User: The target is DPH5 from Onchocercidae, possibly a single domain of it: MTCSEAAKQLLEIADRIAKDRMEPAYMPSTECVALARIGWNDQKIVFCSLKALCDVDMGPPLHSLIIPGDLHPMELDFLKSFPAS

The starting minibinder, 93 residues long, is: GKFRFILIFLSGENPDEVSEEQLKNQEAYLNLLEEKAKKSKDKRKKLYLYFEFLLIAAVVIQYKNLGKKIKKKIIKKQEKIKKEVIKIYKELQ

In silico complex, binder last:
Amino acid sequence: MTCSEAAKQLLEIADRIAKDRMEPAYMPSTECVALARIGWNDQKIVFCSLKALCDVDMGPPLHSLIIPGDLHPMELDFLKSFPAS
Amino acid sequence: GKFRFILIFLSGENPDEVSEEQLKNQEAYLNLLEEKAKKSKDKRKKLYLYFEFLLIAAVVIQYKNLGKKIKKKIIKKQEKIKKEVIKIYKELQ
């Protein structure tokens, strides 16, 4: 399962929770970090919304997805160095 | 913030998908990030190397086939590095 497939599944779950009048832990605008091929020459890191991640191709495995909690301004600056495009 | 994460492993989430070679390589990469950060004279660059360490370590410690001793070692390094990050951040203010 790829990062984009996981983002789609997460957003389907969040939509179901919201329709059941519950508050989901994340929404389409929630920022996330996608990672691929950690430690290899072609390592890729992308910081974007879950909605945007649905259309991002991270390439070959191994894929990982992180949904961060509250970010300190310096942490946010670091993550912004990995745009989707 | 404190780099609190909801972590989801996608490809290779099953322990059988993460090879021992990948585990060894990723642990070596964490060590390299730590060593580069210690050697860096630029405080902003040092901070970003530590942030990358913390990000990658959050993934690595979730692998189900990671040995308990190695996992505890990485977690101990995360806690030490979190303290260093706070110290460096205060110095940049």

Where does it sit?

Expert: Its strand runs along the target's H63 to P68 strand, while its helices cover the I38 to Q43 loop and the surface around H72, M74 and F78. All structures and binding effects here are computed, not measured.

User: What does the replacement F3Y do in the binder's opening loop?

Expert: The variant ranks about level with the start, which remains the current lead. The ring keeps the target's L71 and trades E75 for P68, so an added hydroxyl seems tolerated.

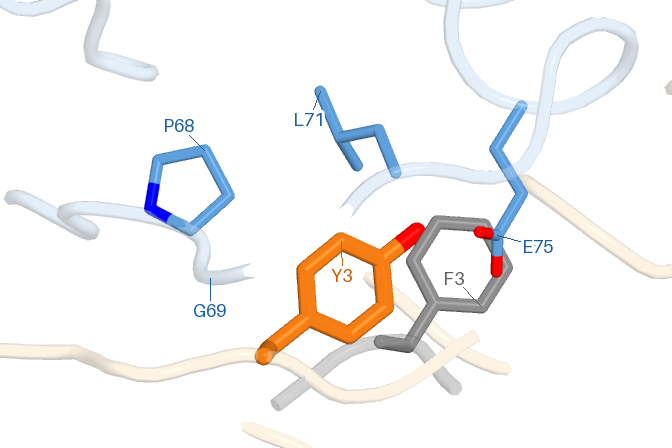
F3Y beside target P68, G69, L71 and E75, with the old side chain gray, the new one orange and target residues blue. Here and below, any dashes link polar atoms that lie close in one sampled model; the description keeps to bonds found in a majority of the models.

User: And G1D, Y29I and E52L together?

Expert: They rank far lower, with no reliable pose. The original helical residues Y29 and E52 both hydrogen-bond to the target's Q43, which isoleucine and leucine side chains cannot do. That may matter, though the terminal G1D is not separated from them.

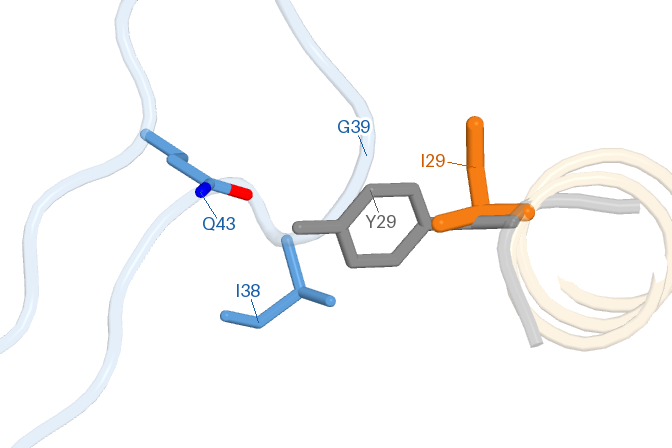
Y29I with target I38, G39 and Q43.

User: What about K2Q, L10F and L55W?

Expert: This variant is predicted to bind more weakly. On the binder's strand, F10 loses leucine's packing and its backbone bond to the target's H63. In the second helix, W55 leaves the target's L35 and I45 and reaches toward L71 and F78. Either ring may be too bulky; position 2 makes little contact either way.

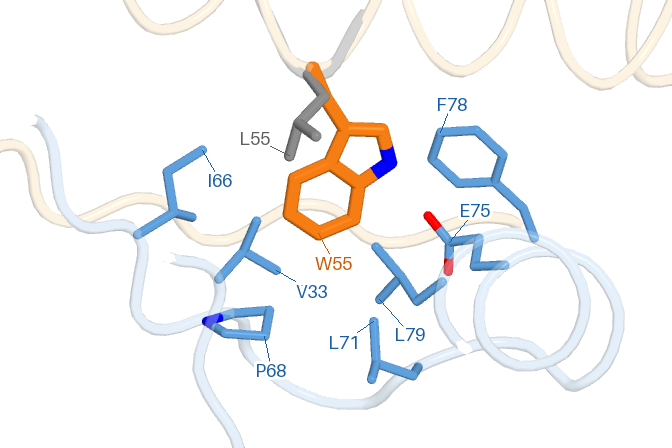
L55W among target V33, I66, P68, L71, F78 and L79.

User: How does N25W fare in the first helix?

Expert: It ranks far lower. Tryptophan keeps a hydrogen bond to the target's G39 backbone and adds contacts with I38 and W40, but the binder's Y29 loses its bond to Q43 and E52 leaves F78. The large ring probably displaces its neighbors.

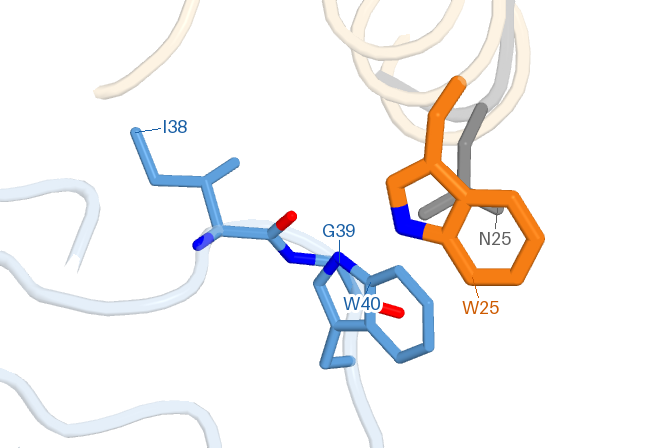
N25W with target I38, G39 and W40.

User: And Y63E, in a binder loop?

Expert: Weaker binding is predicted. Tyrosine only grazes the target's I38, L62 and S64, and glutamate makes no lasting contact. The binder's F3 and R4 also lose contacts, suggesting a shift in the pose.

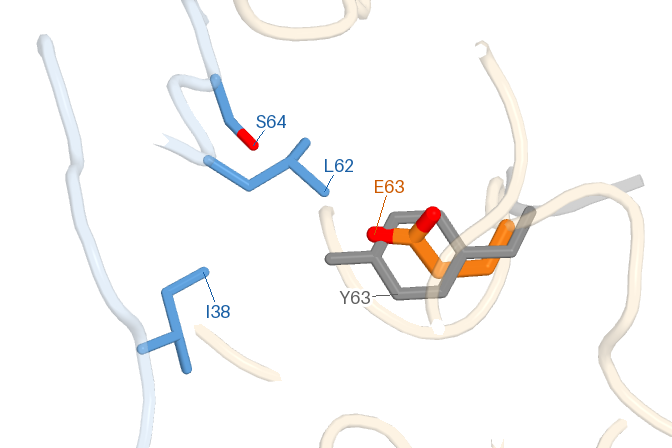
Y63E near target I38, L62 and S64.

User: What happens with F3H, G12S and E21Q?

Expert: The combination ranks lower. H3 hydrogen-bonds to the target's E75 but gives up packing on L71, perhaps a poor trade. Binder positions 12 and 21 have marginal contact at most, though their share is unknown.

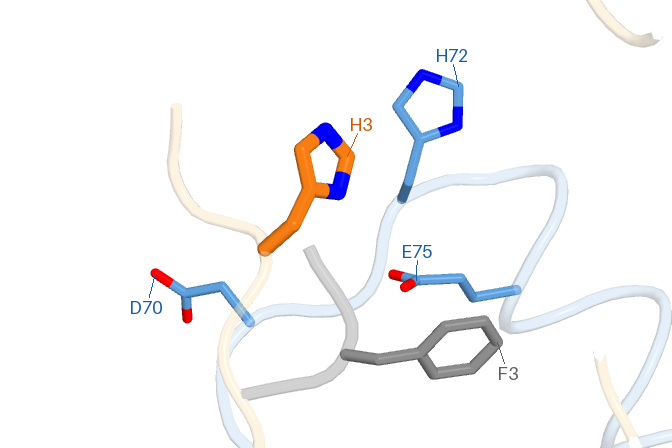
F3H near target D70, H72 and E75, with the old binder laid onto the new pose.

User: How about L7D, F9M and L47F?

Expert: Predicted binding is far weaker. On the binder's strand, D7 loses leucine's packing against the target's I66, while M9 stays peripheral. F47 keeps the target's M74 and adds E75, but the binder's F51 loses M74. No one replacement can be blamed.

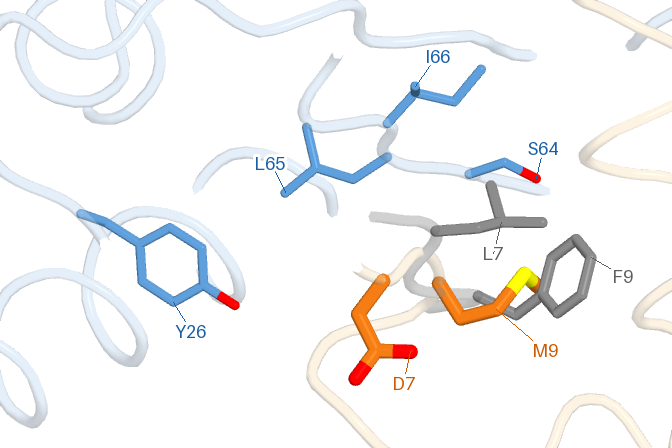
L7D and F9M with target Y26, S64, L65 and I66.

User: And I8P, Q26E and E52R?

Expert: These rank far lower. Proline has no backbone NH, and position 8 loses its strand bond to the target's L65 along with packing on L10. R52 reaches the target's F82 but loses the bond to Q43, while E26 still rests on I38. Either loss could contribute.

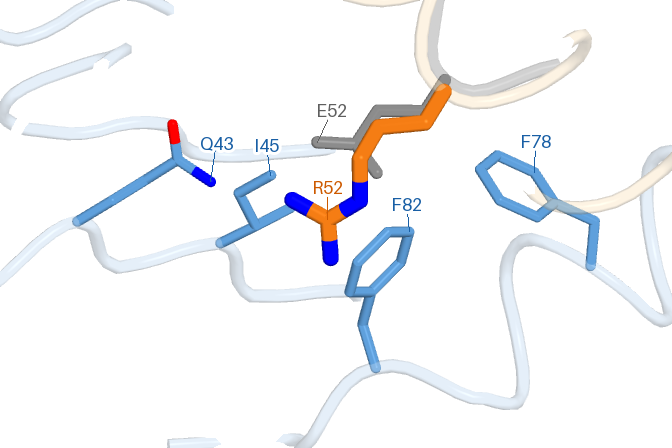
E52R with target Q43, I45, F78 and F82.

User: What do I8V, S11D and Y48M give?

Expert: A variant predicted to bind more weakly. V8 loses its hold on the target's L10 and L65, and D11 trades backbone bonds with M1 and H63 for contact with P61. M48 keeps the target's F78, so loosened strand pairing is a plausible cause.

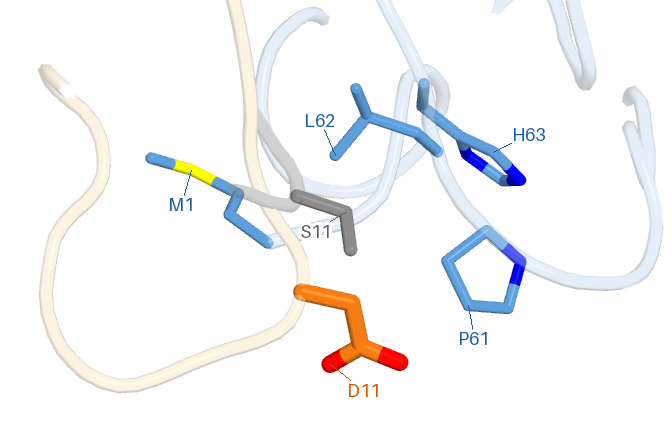
S11D with target M1, P61, L62 and H63.

User: What about Q26Y alone?

Expert: It ranks far lower. Tyrosine still lies against the target's I38, but the binder's V18, L55 and V59 lose contact with L62, I45 and I38, respectively. The ring seems to disturb how the helices sit.

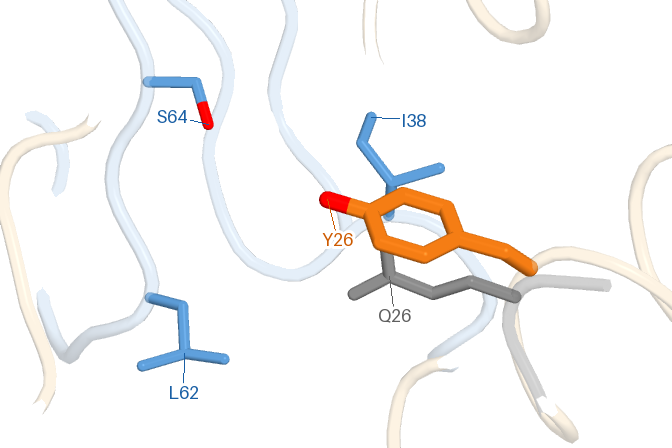
Q26Y with target I38, L62 and S64.

User: And R4P, just before the binder's strand?

Expert: Predicted binding is essentially unchanged, so the current lead stays. The backbone bond to the target's G69 disappears, as do contacts from the binder's F5 and I6, while its N25 gains W40. The contacts don't explain why this costs so little.

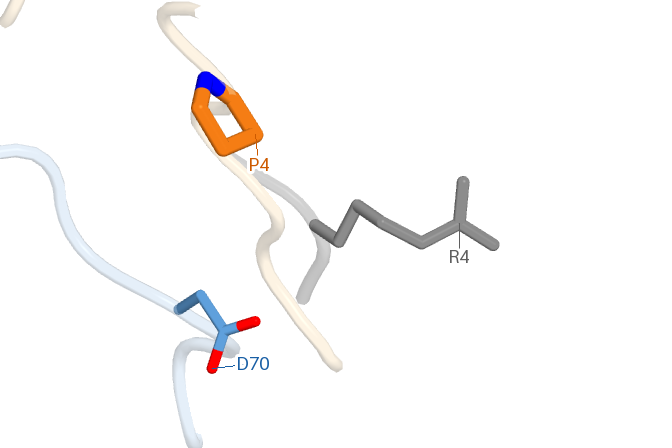
R4P near target D70, with the old binder laid onto the new pose.

User: What if F3Y comes with I6M and Y29F?

Expert: The variant ranks far lower. Y3 loses steady contact, and M6 loses the backbone bond to the target's I67. F29 still packs there against the target's Q43 but lacks the hydroxyl to bond with it, and the binder's E52 loses its bond too. F3Y alone is neutral, which points toward the other replacements or the combination.

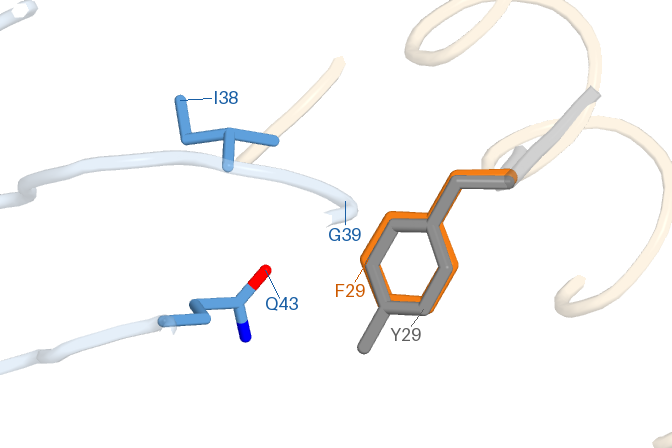
Y29F with target I38, G39 and Q43.

User: And F3K, E52P and Y89F?

Expert: They rank far lower, and the pose is too uncertain to read. Lysine replaces a ring that covers the target's L71, proline may distort the second helix, and phenylalanine lacks the hydroxyl for bonding to the target's H72. Their effects can't be separated.

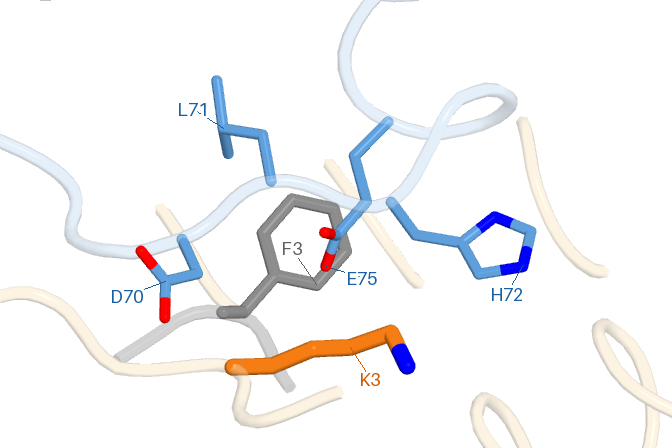
F3K with target D70, L71, H72 and E75.

User: What does Q22L do in the first helix?

Expert: It is predicted to bind more weakly. Glutamine brushes the target's L62, whereas leucine packs against W40. Other contacts appear and the binder's F3 loses L71, leaving no clear explanation.

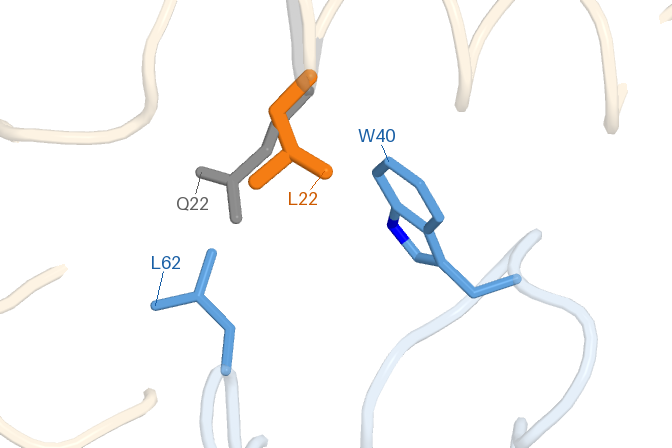
Q22L with target W40 and L62.

User: And Y89Q, in the third helix?

Expert: This variant ranks higher and becomes the current lead. Glutamine keeps the packing on the target's H72 and M74 without tyrosine's hydrogen bond to H72. A slimmer polar side chain may fit this edge better, though the contacts show no gain.

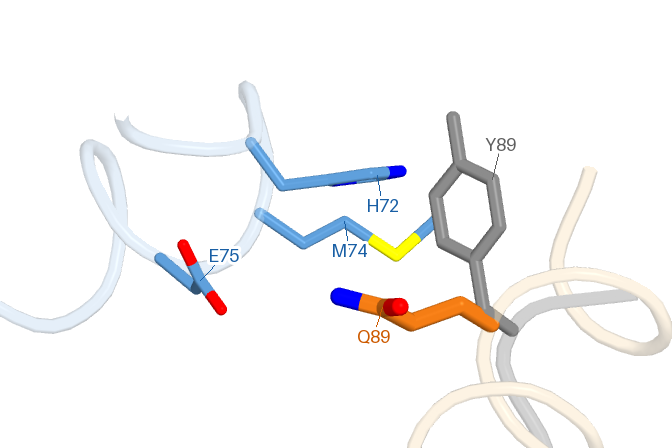
Y89Q with target H72, M74 and E75.

User: What about adding F9I, S11L and F51Y?

Expert: Tighter binding is predicted, and all three join Q89 in the current lead. Where F9 barely reaches the target, I9 packs on its L10 and L65 and forms a backbone bond with L65. S11 only bonds to the target's H63 backbone; L11 also packs against M1, C3, A6, H63 and S64. These resemble the starting roles of binder I8 and L10, suggesting a shifted strand register. Y51 keeps the target's M74, E75 and F78. The credit belongs to the set.

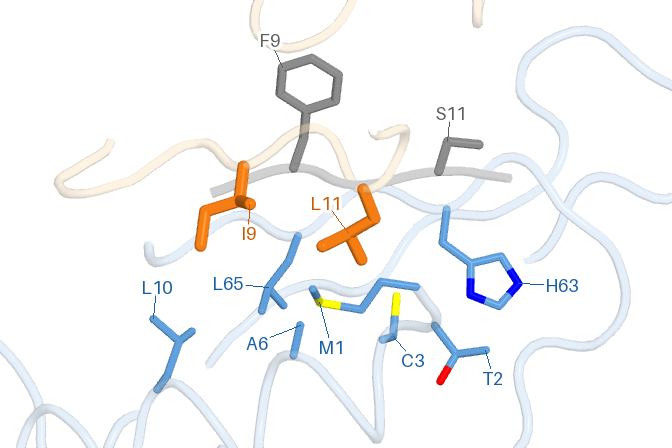
S11L and F9I with target M1, C3, A6, L10, H63 and L65.

User: And E17D, L55Q and Q93E?

Expert: They rank far below the current lead, with no dependable pose. Binder positions 17 and 93 have little or no contact beforehand, whereas L55 nestles among the target's V33, L35, I45 and I66. A polar amide in that greasy patch is the likeliest cause, though it is not tested alone.

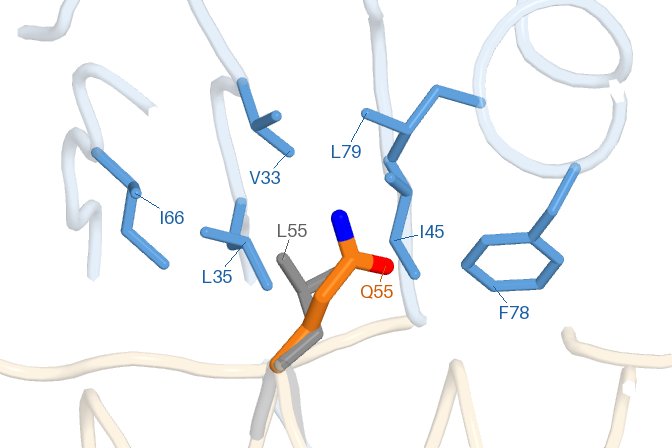
L55Q among target V33, L35, I45, I66, F78 and L79, with the variant laid onto the earlier design's pose.

User: What about R44K in the second helix?

Expert: It ranks about the same and is not kept. Both side chains are positive, and neither touches the target consistently.

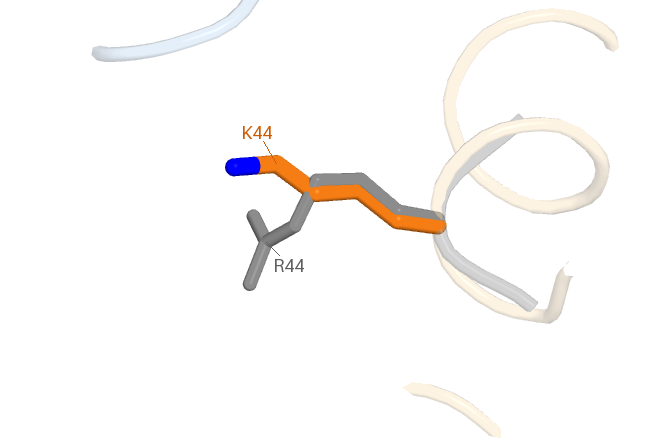
R44K, with no target residue close enough to draw.

User: And L7E on the strand?

Expert: Predicted binding hardly moves, so the current lead stands. Glutamate keeps leucine's packing and backbone bond with the target's I67 and adds a hydrogen bond to its Y26, while the binder's I9 loses the target's L10. These changes may offset each other.

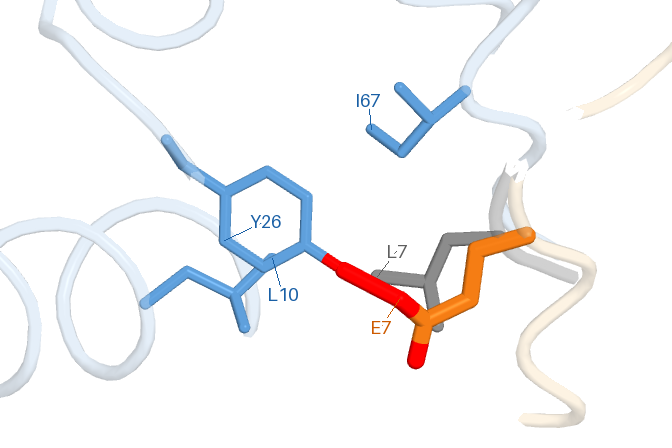
L7E with target L10, Y26 and I67.

User: Which design is best overall?

Expert: The one carrying F9I, S11L, F51Y and Y89Q, which ranks far higher than the start and has a confidently predicted interface: GKFRFILIILLGENPDEVSEEQLKNQEAYLNLLEEKAKKSKDKRKKLYLYYEFLLIAAVVIQYKNLGKKIKKKIIKKQEKIKKEVIKIQKELQ

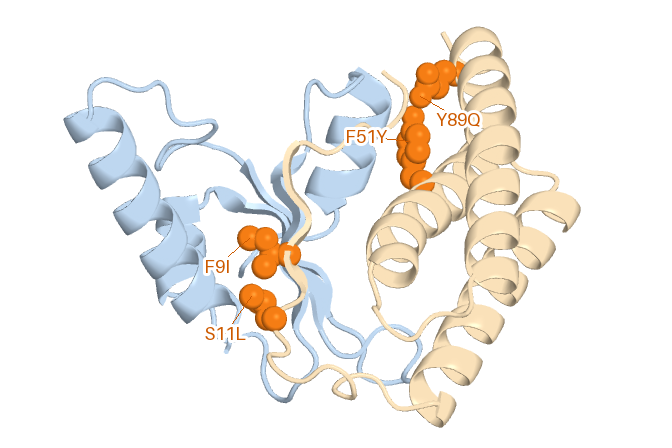
The final complex, with the target pale blue, the binder pale orange and side chains that differ from the start as orange spheres.

User: So what does this target want from a binder?

Expert: The predictions favor a strand paired with the target's H63, L65 and I67, with aliphatic side chains at binder positions 9 and 11 covering its N-terminal helix. They favor leucine at 55 on the hydrophobic patch, supported by I56 and V59, and aromatics at 3, 48 and 51 around the target's L71, M74 and F78. Binder N25 bonds to the target's G39 backbone, Y29 and E52 bond to Q43, and glutamine is preferred over tyrosine at 89.

They disfavor large rings at 25 and 26, and leucine at 22 or glutamate at 63. Less certainly, since these come in combinations, they argue against proline within the strand or second helix, a bulky or polar residue at 55, and losing the bonds to the target's Q43. Extra contacts alone are no guide, as a gain in one place often comes with a loss elsewhere.